# Designing a minibinder for an ASCH domain-containing protein

The target was an ASCH domain-containing protein.

Target sequence: MEKDVLTLHLAEPWYSMIVSAEKMEEYREIKPHWIKRLTTNCEVPYDVAAETHYGEVLYRPYTQVLFVKGYPKGNKPSVEKKIVDITIGKPKKGLCPKEFLNKEYFIIKFK

Starting minibinder: NEEEEELEIIYRILMSLWDFLVPILSGVNDEIYRVLEIIEESGGGASEEDYEELERLLRIRRILVRILKKISQLIREVANA

Folding the sequences together gives this model.
Amino acid sequence: MEKDVLTLHLAEPWYSMIVSAEKMEEYREIKPHWIKRLTTNCEVPYDVAAETHYGEVLYRPYTQVLFVKGYPKGNKPSVEKKIVDITIGKPKKGLCPKEFLNKEYFIIKFK
Amino acid sequence: NEEEEELEIIYRILMSLWDFLVPILSGVNDEIYRVLEIIEESGGGASEEDYEELERLLRIRRILVRILKKISQLIREVANA
């Protein structure tokens, strides 16, 4: 079956935690690059600065996520996971750098 | 095998429905922006019909988004079955 795969690069310790299944979600900033990659056409008729309107965001129907260790040169270790959901929320303590806490991010949930 | 072929057919149907509906949503969004621009430019002189049209478009948009979200959930379920 053909699948729609989202490819993400990340560094240690997060990569190893995903491999071990200690970490089952990943985070990306809510910025133009990620809005364009994760959502369909980011056009919301009412331009509201509040993040609450991101709850009505329509995400692209990615089915898998491929995590690649580090940034690419040559062959890199990778692991593929099945996407359960993509949403907006706050990262979990222990699964992200401390500076990510208490801010909203795109959350890619996988299994 | 037969099950994998059947799931691929369902996946393709769902993706086709998605590809059909997304442009329709985009058109509804464009129309909402057009009506909003008319209302904003009227400076309080916008007609009751303009506000009624906006409300209708917003309801249609909400339904379309709800449908598309369900389709994306089904796409993931079929792909991961």

Every structure here was computed, and so was every verdict on whether binding rose, fell or held; nothing was measured.

1. The first candidate swapped the binder's Glu8 to Gln and Met15 to Arg, both in helix 1. Predicted binding was stronger, making this the running best. Gln8 rested against target Met1, as the glutamate had. Met15 had packed on target Pro61, whereas Arg15 formed a salt bridge with target Asp4. That pairing of opposite charges plausibly helped, though the swaps were not tested separately.

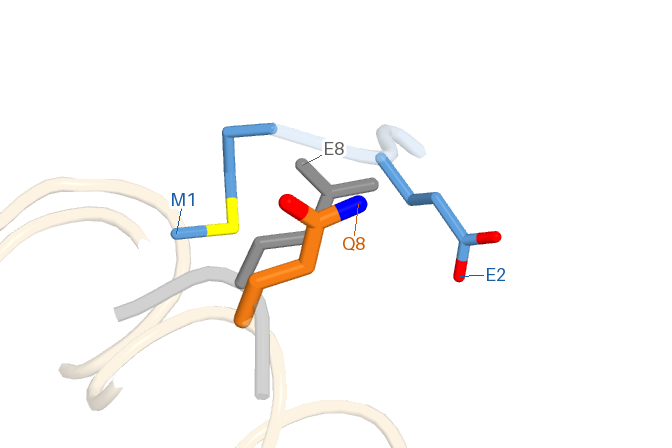
Glu8 to Gln beside target Met1 and Glu2, with the old side chain gray, the new one orange and target residues blue. Here and below, any dashes link polar atoms that lie close in one sampled model; a bond that most other predictions lack is treated as absent in the text.

2. Tyr11 to Phe in helix 1 came with Arg76 to Gln in helix 2. Predicted binding was far weaker, and no reliable complex emerged. Tyr11 had leaned on target Met1 and Glu2, while Arg76 had hydrogen-bonded to the backbone of target Tyr62 and packed against Thr63 and Ile83. Losing either the hydroxyl or arginine's long, charged reach could have been responsible.

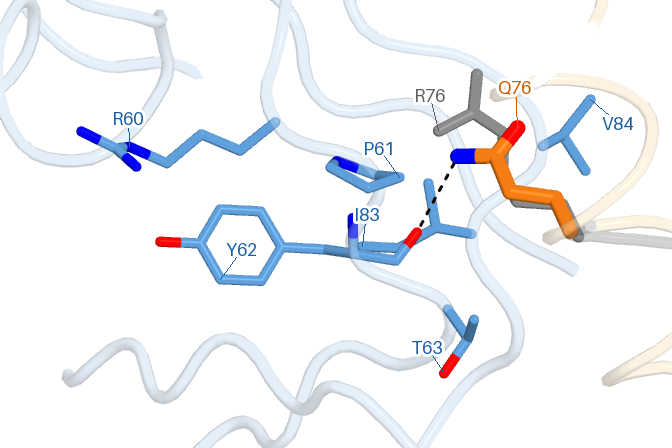
Arg76 to Gln, with target Arg60 through Thr63, Ile83 and Val84.

3. Next came Trp18 to Met in helix 1 and Lys69 to Tyr in helix 2. The model gave much weaker binding and could not place the binder with confidence. Trp18 had spanned target Thr40, Leu58 and Pro61, a surface that slender methionine probably could not cover. Lys69 had lain against target Glu56, so removing its positive charge may also have hurt.

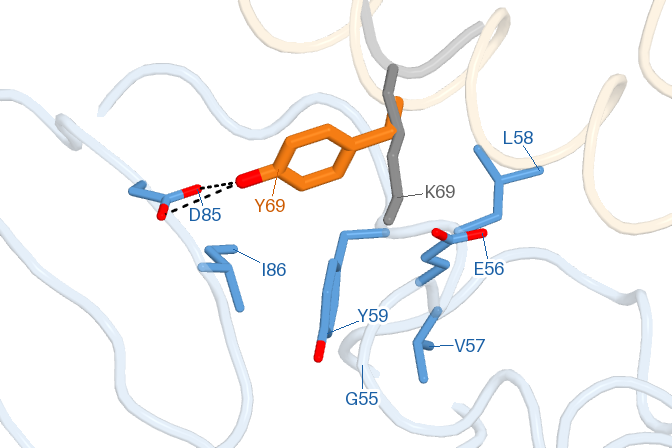
Lys69 to Tyr, with target Gly55 through Tyr59, Asp85 and Ile86.

4. Two helix 1 swaps, Val22 to Asn and Tyr33 to Leu, strengthened predicted binding, and both were kept. Val22 had made no lasting contact, but Asn22, whose amide can donate and accept hydrogen bonds, bonded to target Thr40 and Asn41. The binder's Leu25, Ser26 and Asn29 also engaged that asparagine. Leu33 only grazed the target loop where Tyr33 had packed on Glu43, so the new polar network seemed the likelier source of the gain.

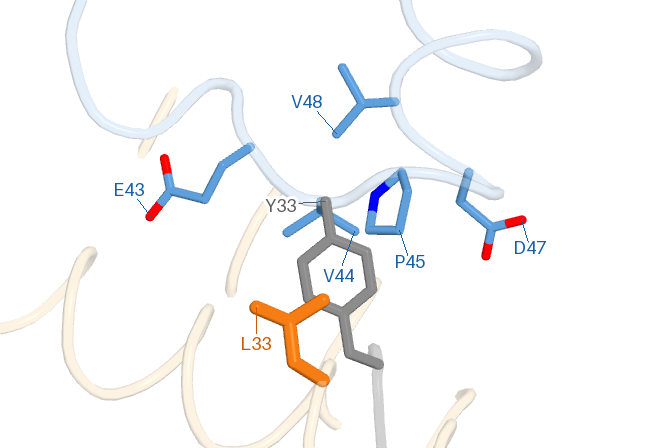
Tyr33 to Leu, with target Glu43, Val44, Pro45, Asp47 and Val48.

5. This candidate combined Pro23 to Asp in helix 1 with Val65 to Ile and Lys69 to Arg in helix 2. Computed binding was stronger, and it became the running best. Ile65 settled against target Glu56, which valine had only brushed. Arg69 hydrogen-bonded to the backbone of target Val57, where lysine had used Gly55. Position 23 stayed clear of the target, although removing a proline may have steadied the helix.

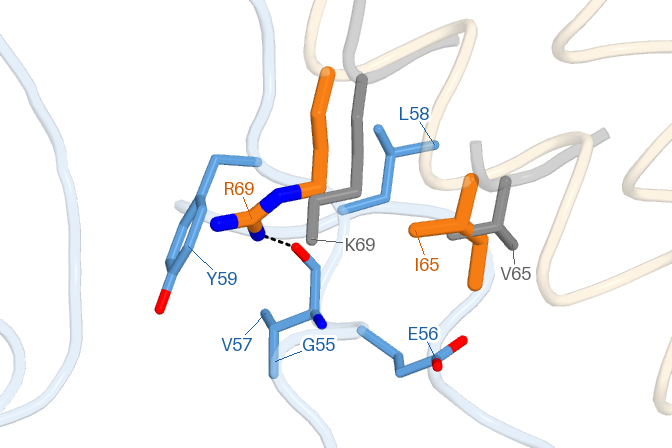
Lys69 to Arg and Val65 to Ile, with target Gly55 through Tyr59.

6. Tyr11 to Ile, Asn29 to Gly, Arg61 to Met and Ile65 to Glu went in together. Predicted binding was much weaker, with no trustworthy placement. Tyr11 had packed on target Met1 and Glu2, and Asn29 had bonded to target Asn41, which glycine has no side chain to do. The other swaps removed a positive charge and added a negative one near target Glu56, possibly causing repulsion.

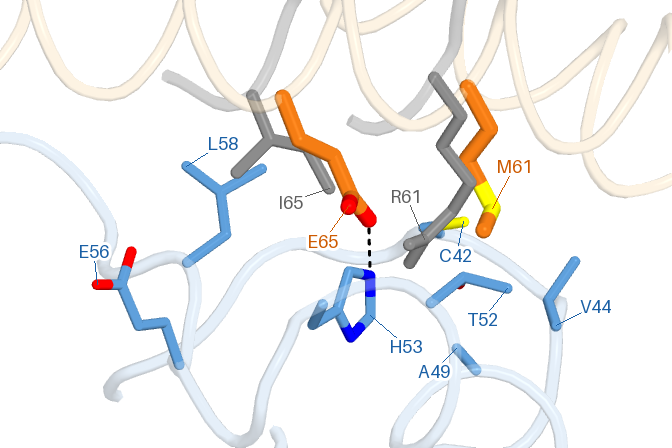
Arg61 to Met and Ile65 to Glu, with target residues including Val44, Glu56 and Leu58.

7. Asn22 to Thr, paired with Leu68 to Val in helix 2, left predicted binding far weaker. Thr22 kept none of asparagine's bonds to target Thr40 and Asn41, and the binder's Asn29 lost its hold on the Asn41 backbone. Val68 still packed on target Leu58, as leucine had. The broken network was the more obvious suspect, with threonine perhaps too short to sustain it.

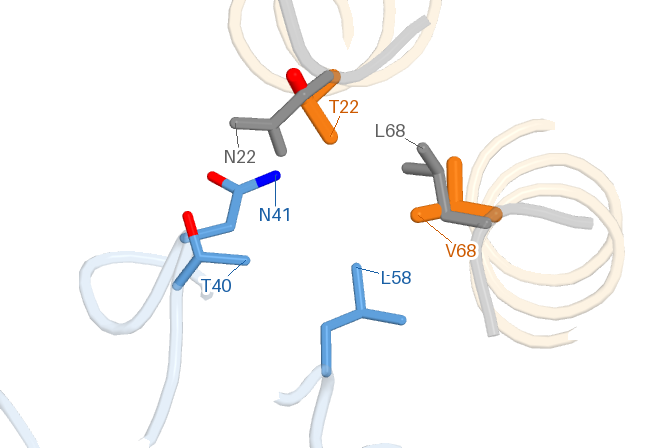
Asn22 to Thr and Leu68 to Val, with target Thr40, Asn41 and Leu58.

8. The swaps here were Arg15 to Met, Leu25 to Phe, Arg62 to Glu and Arg76 to Lys. Modelled binding weakened sharply. Met15 gave up the salt bridge to target Asp4, and Glu62 lost a faint touch on target Glu56. Phe25 packed on target Leu58 instead of Asn41, which also lost its bonds to the binder's Asn22. Lys76 kept its charge but not the bond to target Tyr62's backbone, hinting that arginine's forked tip mattered.

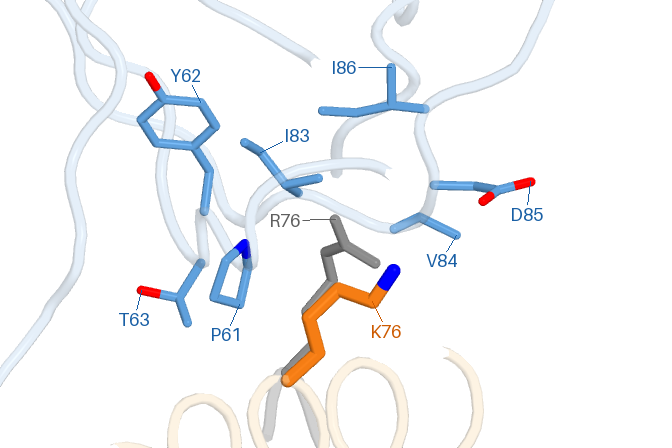
Arg76 to Lys, with target Pro61 through Thr63 and Ile83 through Ile86.

9. With Leu68 to Gln and Ile75 to Met, both in helix 2, predicted binding was about the same, and the running best stood. Gln68 packed on target Leu58 just as leucine had. Met75 lay against target Pro61, which isoleucine had only skimmed, and the binder's Tyr11 gained contacts with target Lys3 and Asp4. Why these additions brought no gain was unclear.

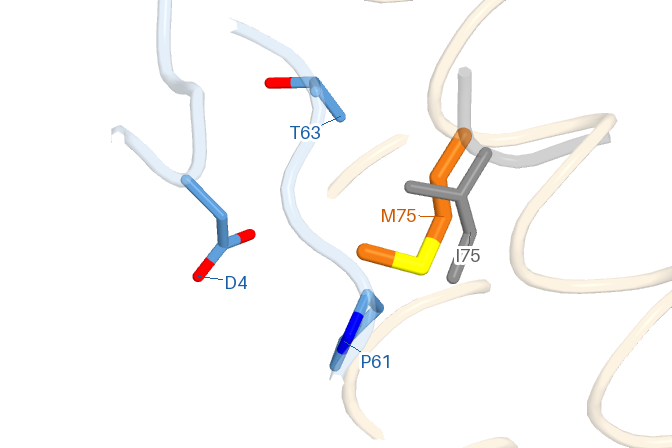
Ile75 to Met, with target Asp4, Pro61 and Thr63.

10. Leu25 to Asn, Leu33 to Phe and Arg66 to Lys made up a candidate whose predicted binding was much weaker. Asn25 only grazed target Asn41, where leucine had packed, and Phe33 found no steady partner. In helix 2, Lys66 dropped arginine's salt bridge to target Glu56, although the binder's Arg69 picked one up. Looser packing around target Asn41 may have contributed.

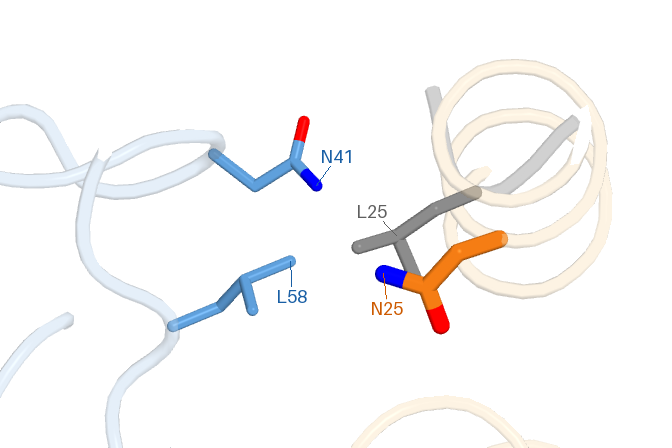
Leu25 to Asn, with target Asn41 and Leu58.

11. Gln8 to Glu was tried with Ile65 to Leu and, near the end of helix 2, Asn80 to Tyr. Predicted binding came out weaker. Glu8 added a backbone bond to target Met1, while position 65 shifted from target Glu56 to Leu58. Tyr80 exchanged a bond to target Gln64 for one to the Thr63 backbone. The binder's Asn29 lost a bond to target Asn41, but these mixed changes offered no clear explanation.

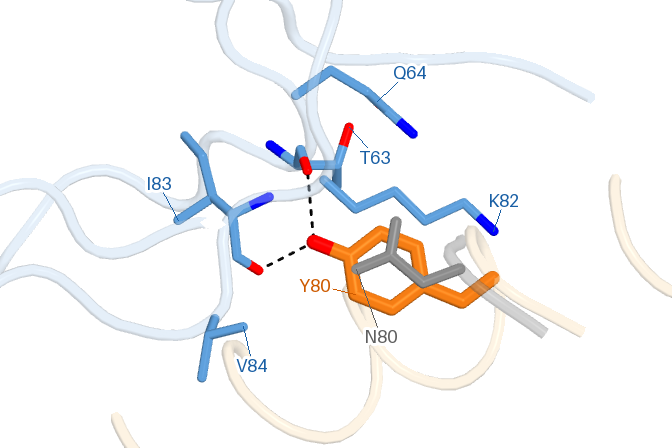
Asn80 to Tyr, with target Thr63, Gln64 and Lys82 through Val84.

12. Gly45 to Asn, in the loop between the helices, accompanied Ile75 to Met. Computed binding was essentially unchanged, so neither was kept. Position 45 had no steady target contact in either form. Met75 again packed on target Pro61, and the binder's Tyr11 again reached target Lys3 and Asp4, suggesting a repeatable arrangement with little benefit of its own.

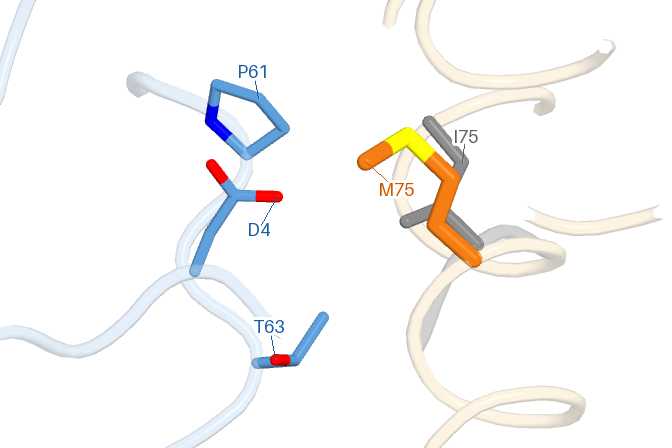
Ile75 to Met, with target Asp4, Pro61 and Thr63.

13. Swapping Trp18 to Ser, Arg61 to Lys and Arg69 to Val gave far weaker predicted binding and no dependable complex. Tiny serine could hardly replace the ring that had covered target Thr40, Leu58 and Pro61. Valine's side chain could not supply Arg69's hydrogen bond to the backbone of target Val57. Arg61 had made only glancing contacts, so it seemed a less likely cause.

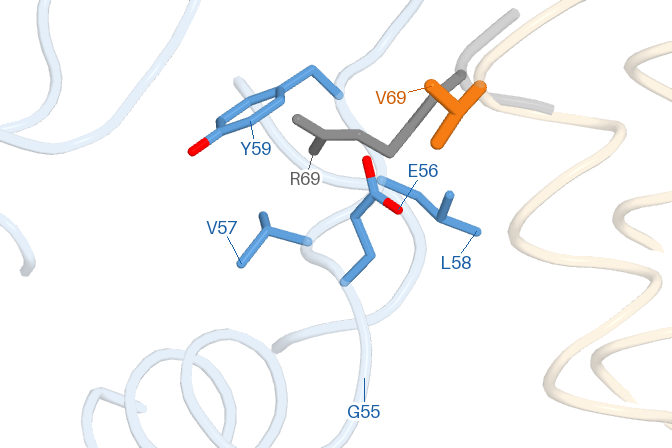
Arg69 to Val, with target Gly55 through Tyr59.

14. This candidate carried Arg12 to Met, Arg61 to Gln, Arg69 to Ala and Ile75 to Arg. The prediction was for much weaker binding. Met12 lost helix 1's existing salt bridge to target Glu2, Ala69 lost the bond to target Val57, and Gln61 merely brushed target Tyr54. New salt bridges, from Arg75 to target Asp4 and Arg15 to target Glu2, apparently could not compensate.

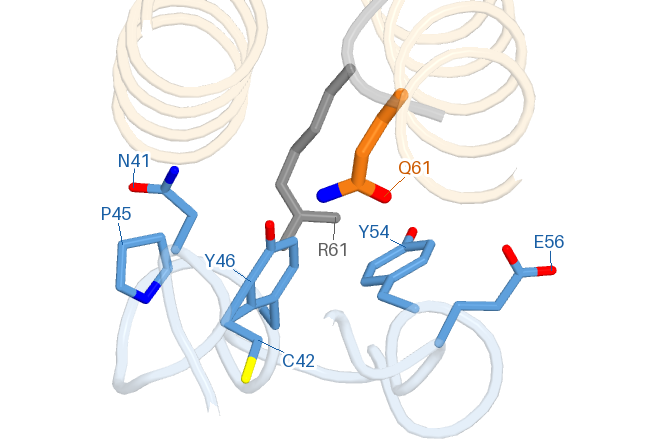
Arg61 to Gln, with target residues including Asn41, Tyr54 and Glu56.

15. Ile13 to Gly, Asp50 to Thr, Ile75 to Met and Asn80 to Gln together produced stronger predicted binding and a new running best. Positions 13 and 50 stayed off the target, and Met75 repeated its packing on target Pro61. Gln80, one carbon longer than asparagine, gave up target Gln64 and added bonds to Thr63 and Lys82 while keeping Ile83. Since Met75 had appeared in two neutral candidates, Gln80 was a plausible contributor, though the distant swaps could not be excluded.

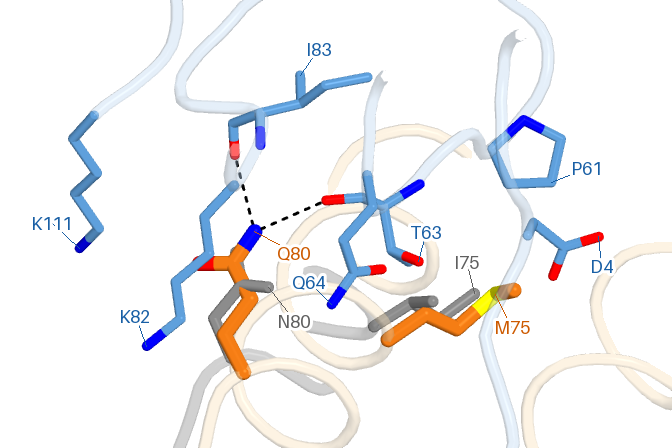
Asn80 to Gln and Ile75 to Met, with target residues including Pro61, Thr63, Lys82 and Ile83.

16. Tyr11 to Gln and Arg69 to Tyr weakened predicted binding. Tyr11 had packed on target Glu2, Lys3 and Thr63 and hydrogen-bonded to Asp4, whereas Gln11 retained only Glu2. Tyr69 surrendered arginine's backbone bonds to target Gly55 and Val57 for a faint touch on Asp85. Either loss could account for the decline.

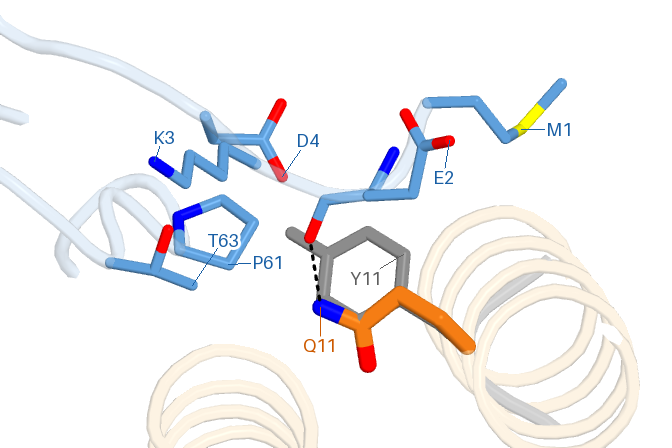
Tyr11 to Gln, with target Met1 through Asp4, Pro61 and Thr63.

17. Asn22 to Ser, Leu25 to Asn, Asn29 to Asp and Arg62 to Tyr were combined, and predicted binding was weaker. The three helix 1 positions all let go of target Asn41, though Asp29 still packed on target Val44. Unlike asparagine, aspartate cannot donate a side-chain hydrogen bond. Tyr62 packed on target Tyr54 and Glu56 in place of Glu51, seemingly too little to offset the loss.

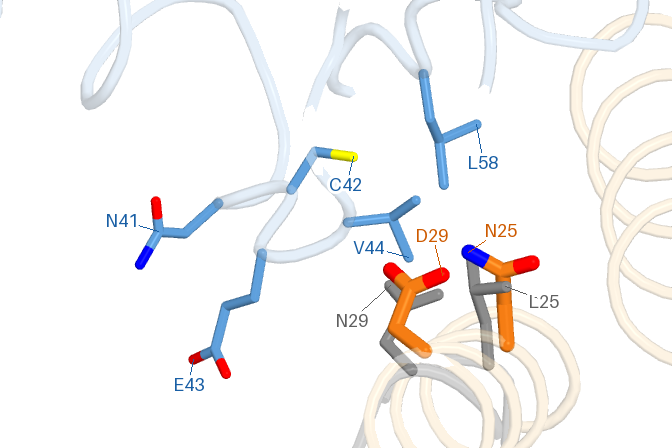
Asn29 to Asp and Leu25 to Asn, with target Asn41 through Val44 and Leu58.

Candidate 15 was the overall best, with a confidently modelled interface and far stronger predicted binding than the start.

Its sequence: NEEEEELQIIYRGLRSLWDFLNDILSGVNDEILRVLEIIEESGGGASEETYEELERLLRIRRILIRILRKISQLMREVAQA

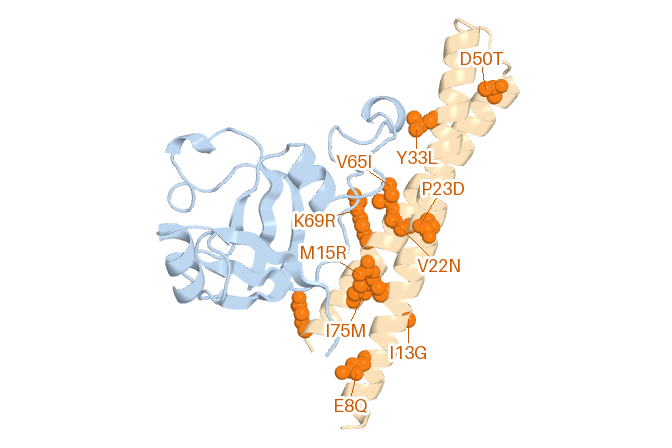
The final complex, with the target pale blue, the binder pale orange and side chains that differ from the start as orange spheres.

So what did this target want? Because swaps came in groups, the preferences at single positions remain inferences. Along helix 1, the predictions favored Tyr11 against the target's N-terminal residues, Arg12 and Arg15 opposite its acidic Glu2 and Asp4, and a broad Trp18 ring over its Thr40 and Pro61. They also favored amides at binder positions 22 and 29, with leucine at 25, gathered around target Asn41.

Along helix 2, they favored long hydrogen-bonding side chains that could reach the target's backbone: Arg69 to Gly55 and Val57, Arg76 to Tyr62 and Val84, and Gln80 to Thr63 and Ile83. Binder position 68 appeared to tolerate leucine or glutamine, and position 75 isoleucine or methionine.

The predictions argued against shrinking the binder's Tyr11 or Trp18, disturbing the network around target Asn41, or adding negative charge near target Glu56. Even mild-looking swaps, such as arginine to lysine or asparagine to aspartate, turned up in candidates with weaker predicted binding, suggesting that reach and hydrogen-bond geometry mattered alongside charge.